# Shaping a helical minibinder for a plant ADF-H domain

The target is an ADF-H domain-containing protein from vascular plants (Tracheophyta): MSNSASGMAVCDECKHKFQDLKAKRSFRFIVFKINEKVQQVVVDKVGQPGESYDDFTACLPADECRYAVFDFDFVTDENCQKSKIFFISWAPDTSRVRSKMLYASSKDRFKRELEGIQVELQATDPSEMSMDIVKARAL

The starting binder has 68 residues: QDELEEDLEFVIEYGQEQIRLIRAAGDDDAEERIQFYLDLMPEFSAEVHRRKRRRRREEASGGHHHHQ

This is the structural model for those sequences.
């Protein structure tokens, strides 16, 4: 329970959608953005359970920052079906320095609202979040 | 207006406000969180300063051929 007001506040919808993803597996992914007009992190898009990782990465703008969570399903070397919830901080080099600062400063506050994140990735282009990288981090 | 300079000025002011809020909250990790901003602020401030110096040199040379 932090009394800190640093970083952007988190809209209740973000927490509700994340809980649905985590507890009910209702979404494959959620993309979040900072809405400066209301000074909150808000839901940008959701992905249905049948959508792929490629569908997810297509939702990340080439020149704007985002946060995201992705429910990654995989099979272990012991042939066990497992999943891990990834948190992705998307900060492309072409995004504004204003945006980069707002996202960097708000990340820890936002993550505290999303209990159950298992892996965190920081990416400035698609190659830093390739499926090979995701698989390596999941195992 | 110079959009990058405006963004940098915003970021400096935003960072200073975040530091004030972190100190006021007094959480156990306050010093670590403040250090994040202290590490970034000098670079941002230096870039704003360089841009202002460049504009002054252009004005002083009497060459208002290229407004920015």
């Amino acid at each position: 329970m932090s009394n800190s007001a640093s970083g952007m506040a988190v809209c209740d919808e973000c927490k509700h959608k994340f809980q649905d993803l985590k507890a009910k597996r209702s979404f494959r992914f959620i993309v979040f953005k900072i809405n400066e007009k209301v000074q909150q992190v808000v839901v940008d898009k959701v992905g249905q359970p049948g959508e792929s990782y490629d569908d997810f990465t297509a939702c990340l703008p080439a020149d704007e920052c985002r946060y995201a969570v992705f429910d990654f399903d995989f099979v272990t070397d012991e042939n066990c079906q497992k999943s891990k919830i990834f948190f992705i901080s998307w900060a492309p080099d072409t995004s504004r320095v204003r945006s980069k600062m707002l996202y960097a400063s708000s990340k820890d506050r936002f993550k505290r609202e999303l209990e159950g994140i298992q892996v965190e990735l920081q990416a400035t282009d698609p190659s830093e979040m390739s499926m090979d990288i995701v698989k390596a981090r999941a195992l | 207006q110079d959009e990058l300079e405006e963004d940098l000025e915003f970021v400096i002011e935003y960072g200073q406000e975040q530091i004030r809020l972190i100190r006021a909250a007094g959480d156990d990790d306050a010093e670590e969180r403040i250090q994040f901003y202290l590490d970034l602020m000098p670079e941002f401030s230096a870039e704003v300063h360089r841009r202002k110096r460049r504009r002054r040199r252009e004005e002083a040379s009497g060459g208002h051929h290229h407004h920015q």

Two binder helices face the target's helical stretch V97–S106, the loop before it and its N-terminal loop. All complexes here are computer models, and the binding outcomes are predictions drawn from them, not measurements.

Each candidate is compared with the parent, the best design so far. Residues belong to the binder unless marked as the target's.

## Around target S6 and A104

What happens with I22S and F36I? I22 rests against target S6, and F36 against target A104.

Prediction: The candidate is less likely to bind, by the model, and has no reliable pose. Both side chains shrink, which may weaken packing.

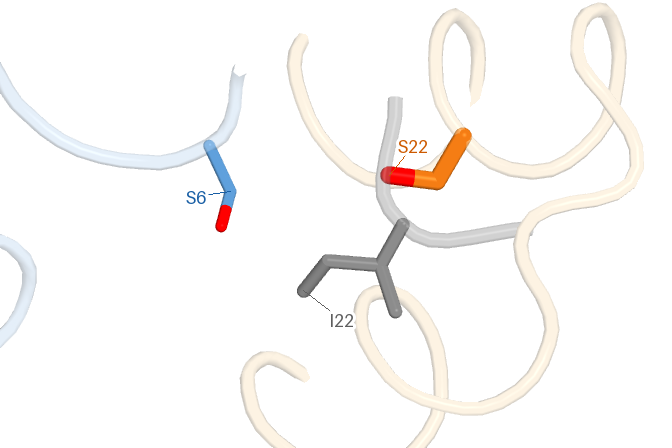
I22S near target S6, overlaid on the parent's pose, with old side chains gray, new ones orange and target residues blue throughout. In every panel, a dashed line is a polar contact in that particular model; the description keeps to bonds found in a majority of the models.

How do R33I and L40P fare? R33 hydrogen-bonds to target S6 near the like-charged target R112; L40 grazes target M101.

Prediction: Binding becomes less likely, with no dependable placement. Isoleucine cannot make that hydrogen bond, and proline may disrupt helix 2.

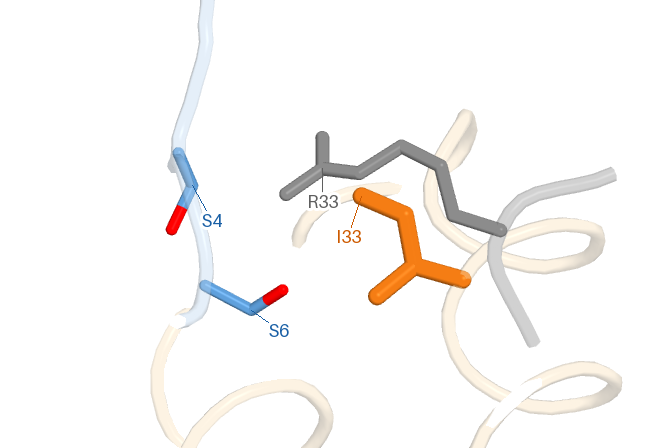
R33I with target S4 and S6.

## Along the target helix

What about F10W and F44M? F10 lies against target R98 and L102, and F44 against target V97 and M101.

Prediction: Binding is about as likely as before, so the parent stays. W10 keeps both partners, M44 only brushes target M101, and V11 gains target R98. Retaining hydrophobic side chains may explain the tolerance.

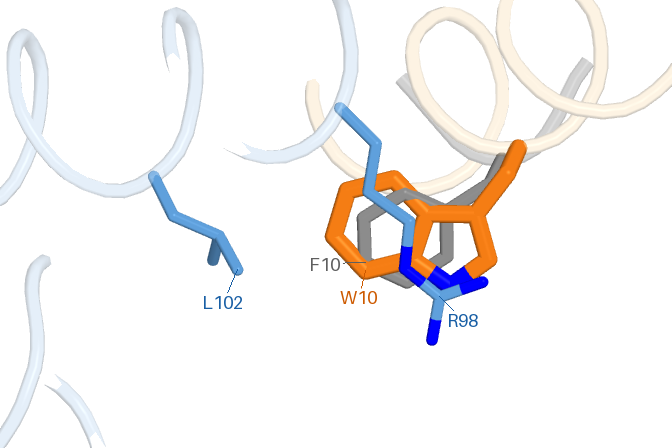
F10W with target R98 and L102.

Where do Y14L and R33E lead? Y14 contacts target M101 and L102 and hydrogen-bonds to target S105; R33 bonds to target S6.

Prediction: The model finds binding less likely and settles on no pose. Losing tyrosine's ring and hydroxyl may matter, though the charge reversal could also contribute.

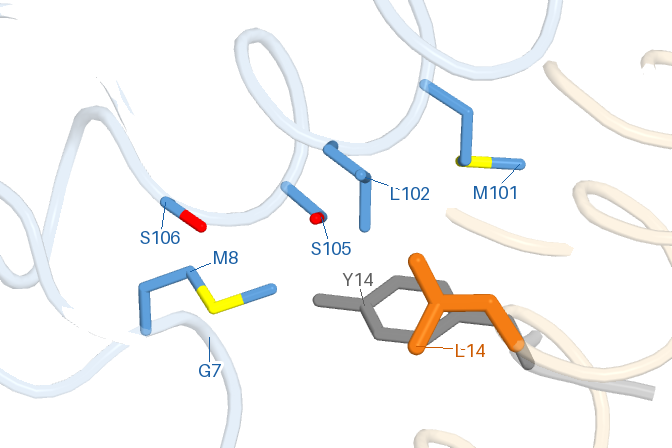
Y14L overlaid on the parent's pose, near target M101, L102 and S105.

What follows from E3L and L40A? E3 forms a salt bridge with target R96, while L40 skims target M101.

Prediction: This pair is less likely to bind. L3 meets target V97, but D7 and L8 lose it, and A40 still only skims target M101. The new hydrophobic contact apparently does not offset the losses.

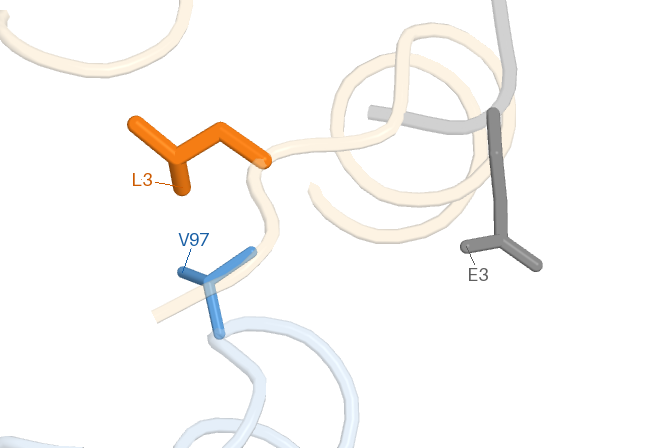
E3L with target V97, the parent overlaid on the new pose.

How does the binder respond to D7L and Q18L? D7 salt-bridges target R96 and touches target V97 and R98. Q18 contacts target S6 and hydrogen-bonds to the backbone of target G7.

Prediction: Binding is far less likely, and the pose is uncertain. Leucine can replace neither polar interaction, a plausible cause.

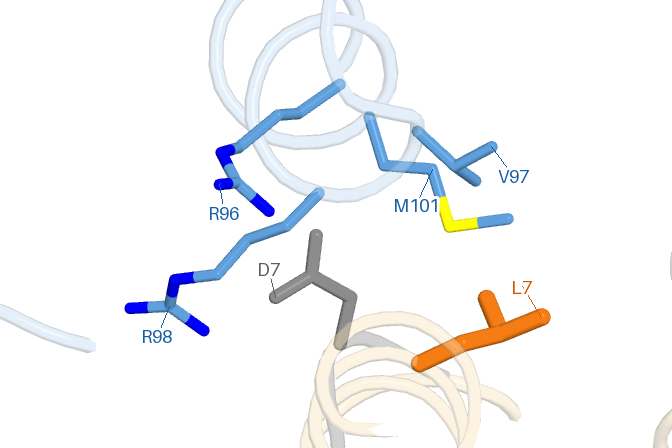
D7L with target R96, V97, R98 and M101.

## The body of helix 1

What do Q18K and I22A do? Both original residues touch target S6, and Q18 also bonds to target G7.

Prediction: The modelled chance of binding falls, with no trustworthy pose. Lysine may fit the loop less well than an amide, while alanine offers little packing surface.

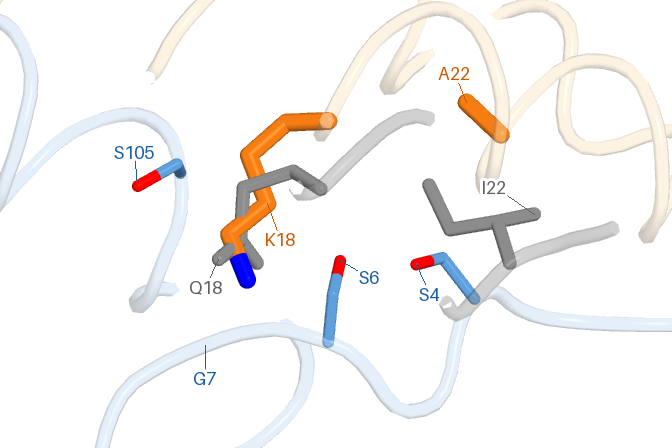
Q18K and I22A with target S4, S6, G7 and S105.

What if Y14L comes with Y37R? Both tyrosines touch target M101 and S105, and Y14 also reaches target L102.

Prediction: The candidate is much less likely to bind and finds no clear placement. Removing two rings and adding a charge probably undermines the hydrophobic patch around target M101.

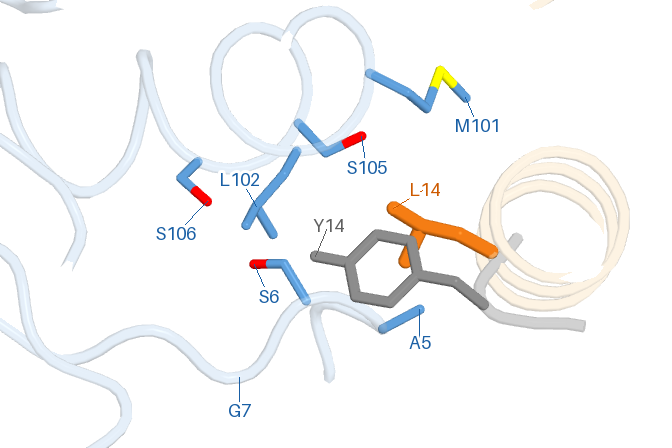
Y14L near target M101, L102 and S105.

And D7Q with Y14A? D7 pairs with target R96, while Y14 covers target M101 and L102 and bonds to target S105.

Prediction: Binding becomes far less likely, with no settled pose. Glutamine lacks aspartate's charge and alanine lacks the ring, so two anchors may go at once.

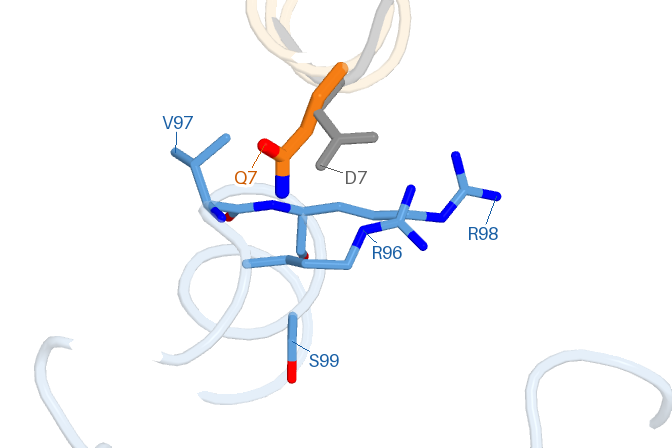
D7Q near target R96, V97, R98 and S99, overlaid on the parent's pose.

How about Y14F and L21E? Y14's hydrogen bond goes to target S105, and L21 leans on target A5.

Prediction: By the model, binding is less likely and the pose unresolved. The ring survives, so the missing hydroxyl or the new charge at position 21 may be responsible.

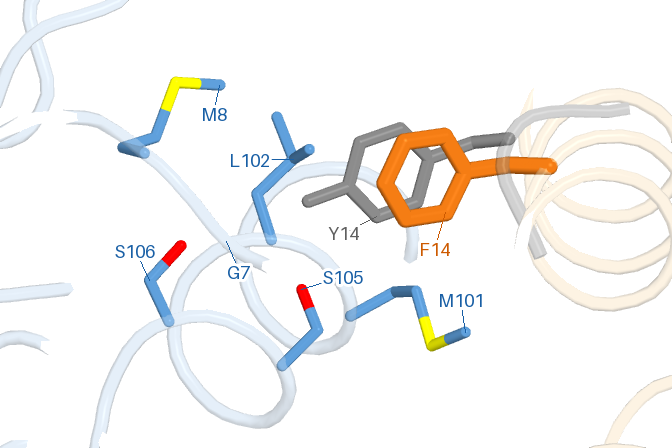
Y14F near target M101, L102 and S105.

## The ends of helix 1

What comes of E3P and A25E? E3 salt-bridges target R96, and A25 just reaches target S4.

Prediction: The candidate is more likely to bind and becomes the parent, carrying both edits forward. E25 hydrogen-bonds to the side chain and backbone of target S6, while P3 makes no steady contact. L21 gains target S4, though I22, Y37 and F44 each lose a contact. The new bonds may outweigh those losses, and proline is usually tolerated at a helix's start.

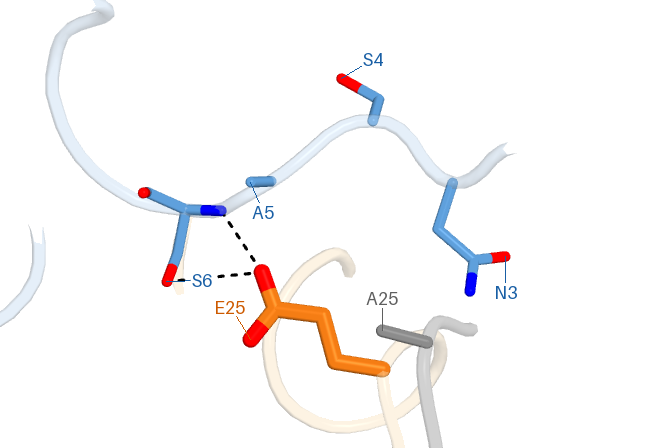
A25E with target N3, S4, A5 and S6.

What is the effect of P3Y and F44L? P3 has no steady partner, and F44 sits against target V97.

Prediction: This candidate is far less likely to bind. Y3 only grazes target V97, and L44 loses steady contact. Leucine may lack the reach needed here, although neither edit is tested alone.

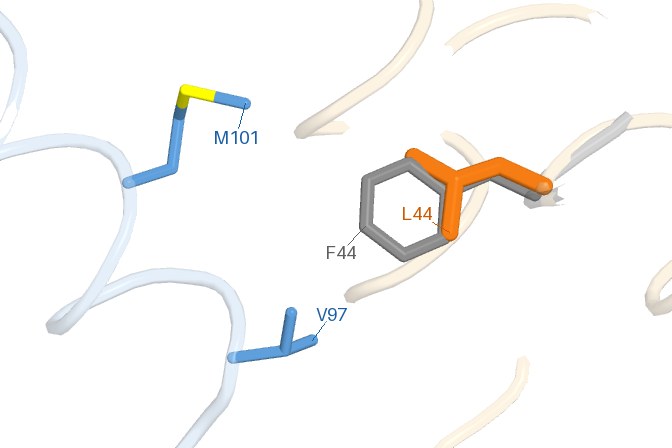
F44L with target V97 and M101.

How do L21Y and E25I play out? L21 lies along target S4, A5 and S6, and E25 bonds to target S6.

Prediction: The likelihood of binding drops sharply. Y21 touches target S6 and bonds to the backbone of target N3, but I25 merely brushes target M1. Q18 loses target S6, while F36 gains target A104. Giving up glutamate's hydrogen bonds is one likely cost.

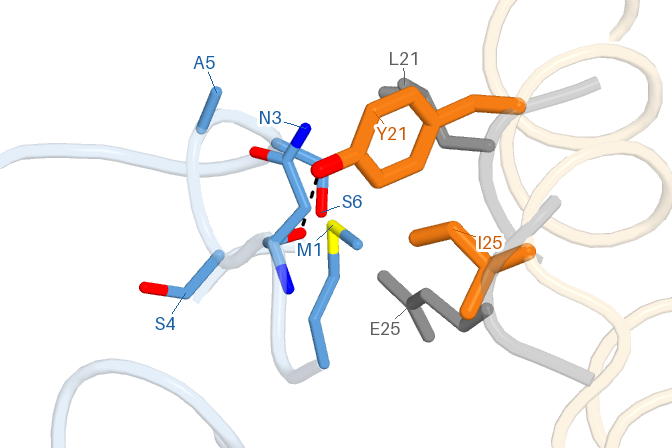
L21Y and E25I with target M1 and N3–S6, the parent overlaid on the new pose.

What changes with A24K and E25D? A24 has no steady contact, whereas E25 holds target S6.

Prediction: Binding is less likely. K24 finds no partner, and D25 bonds to the backbone of target A5 instead. L21 loses target S4, and Y37 regains target S105. Aspartate keeps the charge but may be too short for glutamate's bonds.

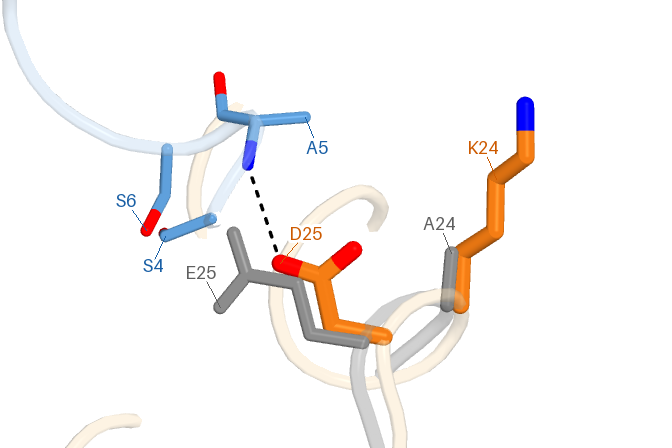
E25D and A24K with target S4, A5 and S6.

What about E25Y and R33K? Both original residues hydrogen-bond to target S6.

Prediction: The model rates this pair less likely to bind. Y25 grazes target A5, K33 meets target D108, and L21 loses target S4 and S6. I22 regains target S6 and D27 bonds to target S4 and A5, apparently without making up for the lost bonds.

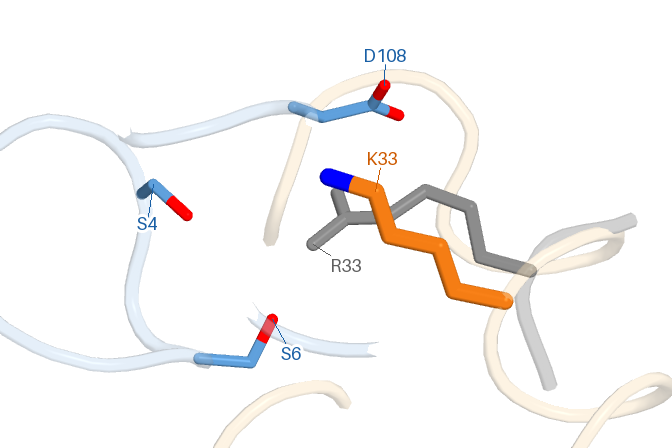
R33K with target S4, S6 and D108.

## Helix 2 and the outer surface

What results from R33Q and R51K? R33 bonds to target S6, and R51 has no steady partner.

Prediction: The candidate is far more likely to bind and becomes the parent, with both edits kept. The pose shifts, and Q33 rests against target N3. K51 salt-bridges target D93, bonds to its backbone and touches target V97, despite nearby target K100. E6 gains a salt bridge to target R96, and D7 bonds to the backbone of target V97. L21 loses target S4 and S6, and Y14 its packing against target S105. The added charge pairs may drive the gain, but neither edit can be credited alone.

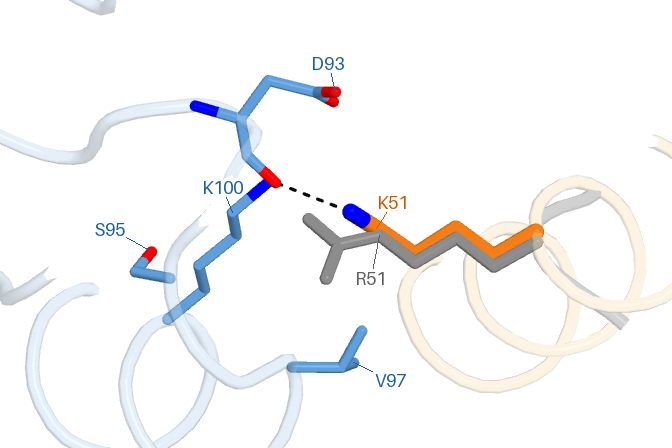
R51K with target D93, S95, V97 and K100, the parent overlaid on the new pose.

What do E13N and L38K bring? Neither original residue steadily touches the target.

Prediction: The chance of binding is essentially unchanged, and the parent stays. Neither replacement finds a partner, which probably explains the indifference.

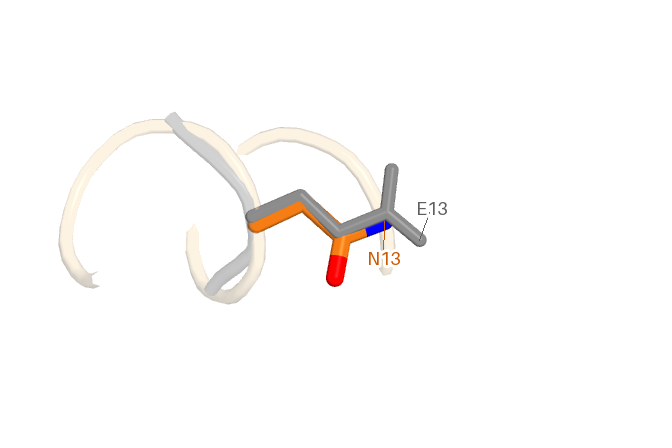
E13N, with no target residue close enough to draw.

## What this target wants

The best design carries E3P, A25E, R33Q and R51K and is predicted, with a confidently modelled interface, to be far more likely to bind than the start: QDPLEEDLEFVIEYGQEQIRLIRAEGDDDAEEQIQFYLDLMPEFSAEVHRKKRRRRREEASGGHHHHQ

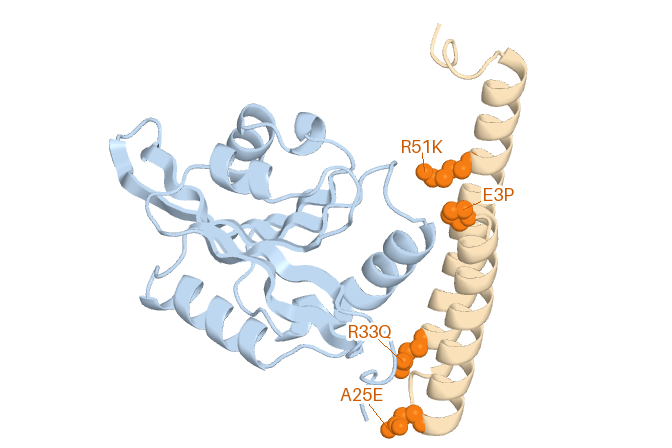
The final complex, with the target pale blue, the binder pale orange and changed side chains as orange spheres.

The predictions favor a hydrophobic center: F10, V11, Y14, L40, F44 and V48 cover target V97, M101, L102 and A104. Tyrosines at 14 and 37 add hydrogen bonds to target S105 and S6, respectively, while F36 rests on target S105.

Complementary charges surround that center. Acidic E6 and D7 meet target R96, E47 meets target K100, and basic K51 and R54 meet target D93.

Near the target's N-terminal loop, the predictions favor neutral, polar Q33. Glutamate is the best-performing residue tried at 25, although its bonds to target S6 are not among the final contacts.

The models argue against removing D7's charge, replacing Y14 or Y37, putting leucine at 44 or placing proline within helix 2. Because every candidate pairs two edits, these preferences for single positions remain inferences.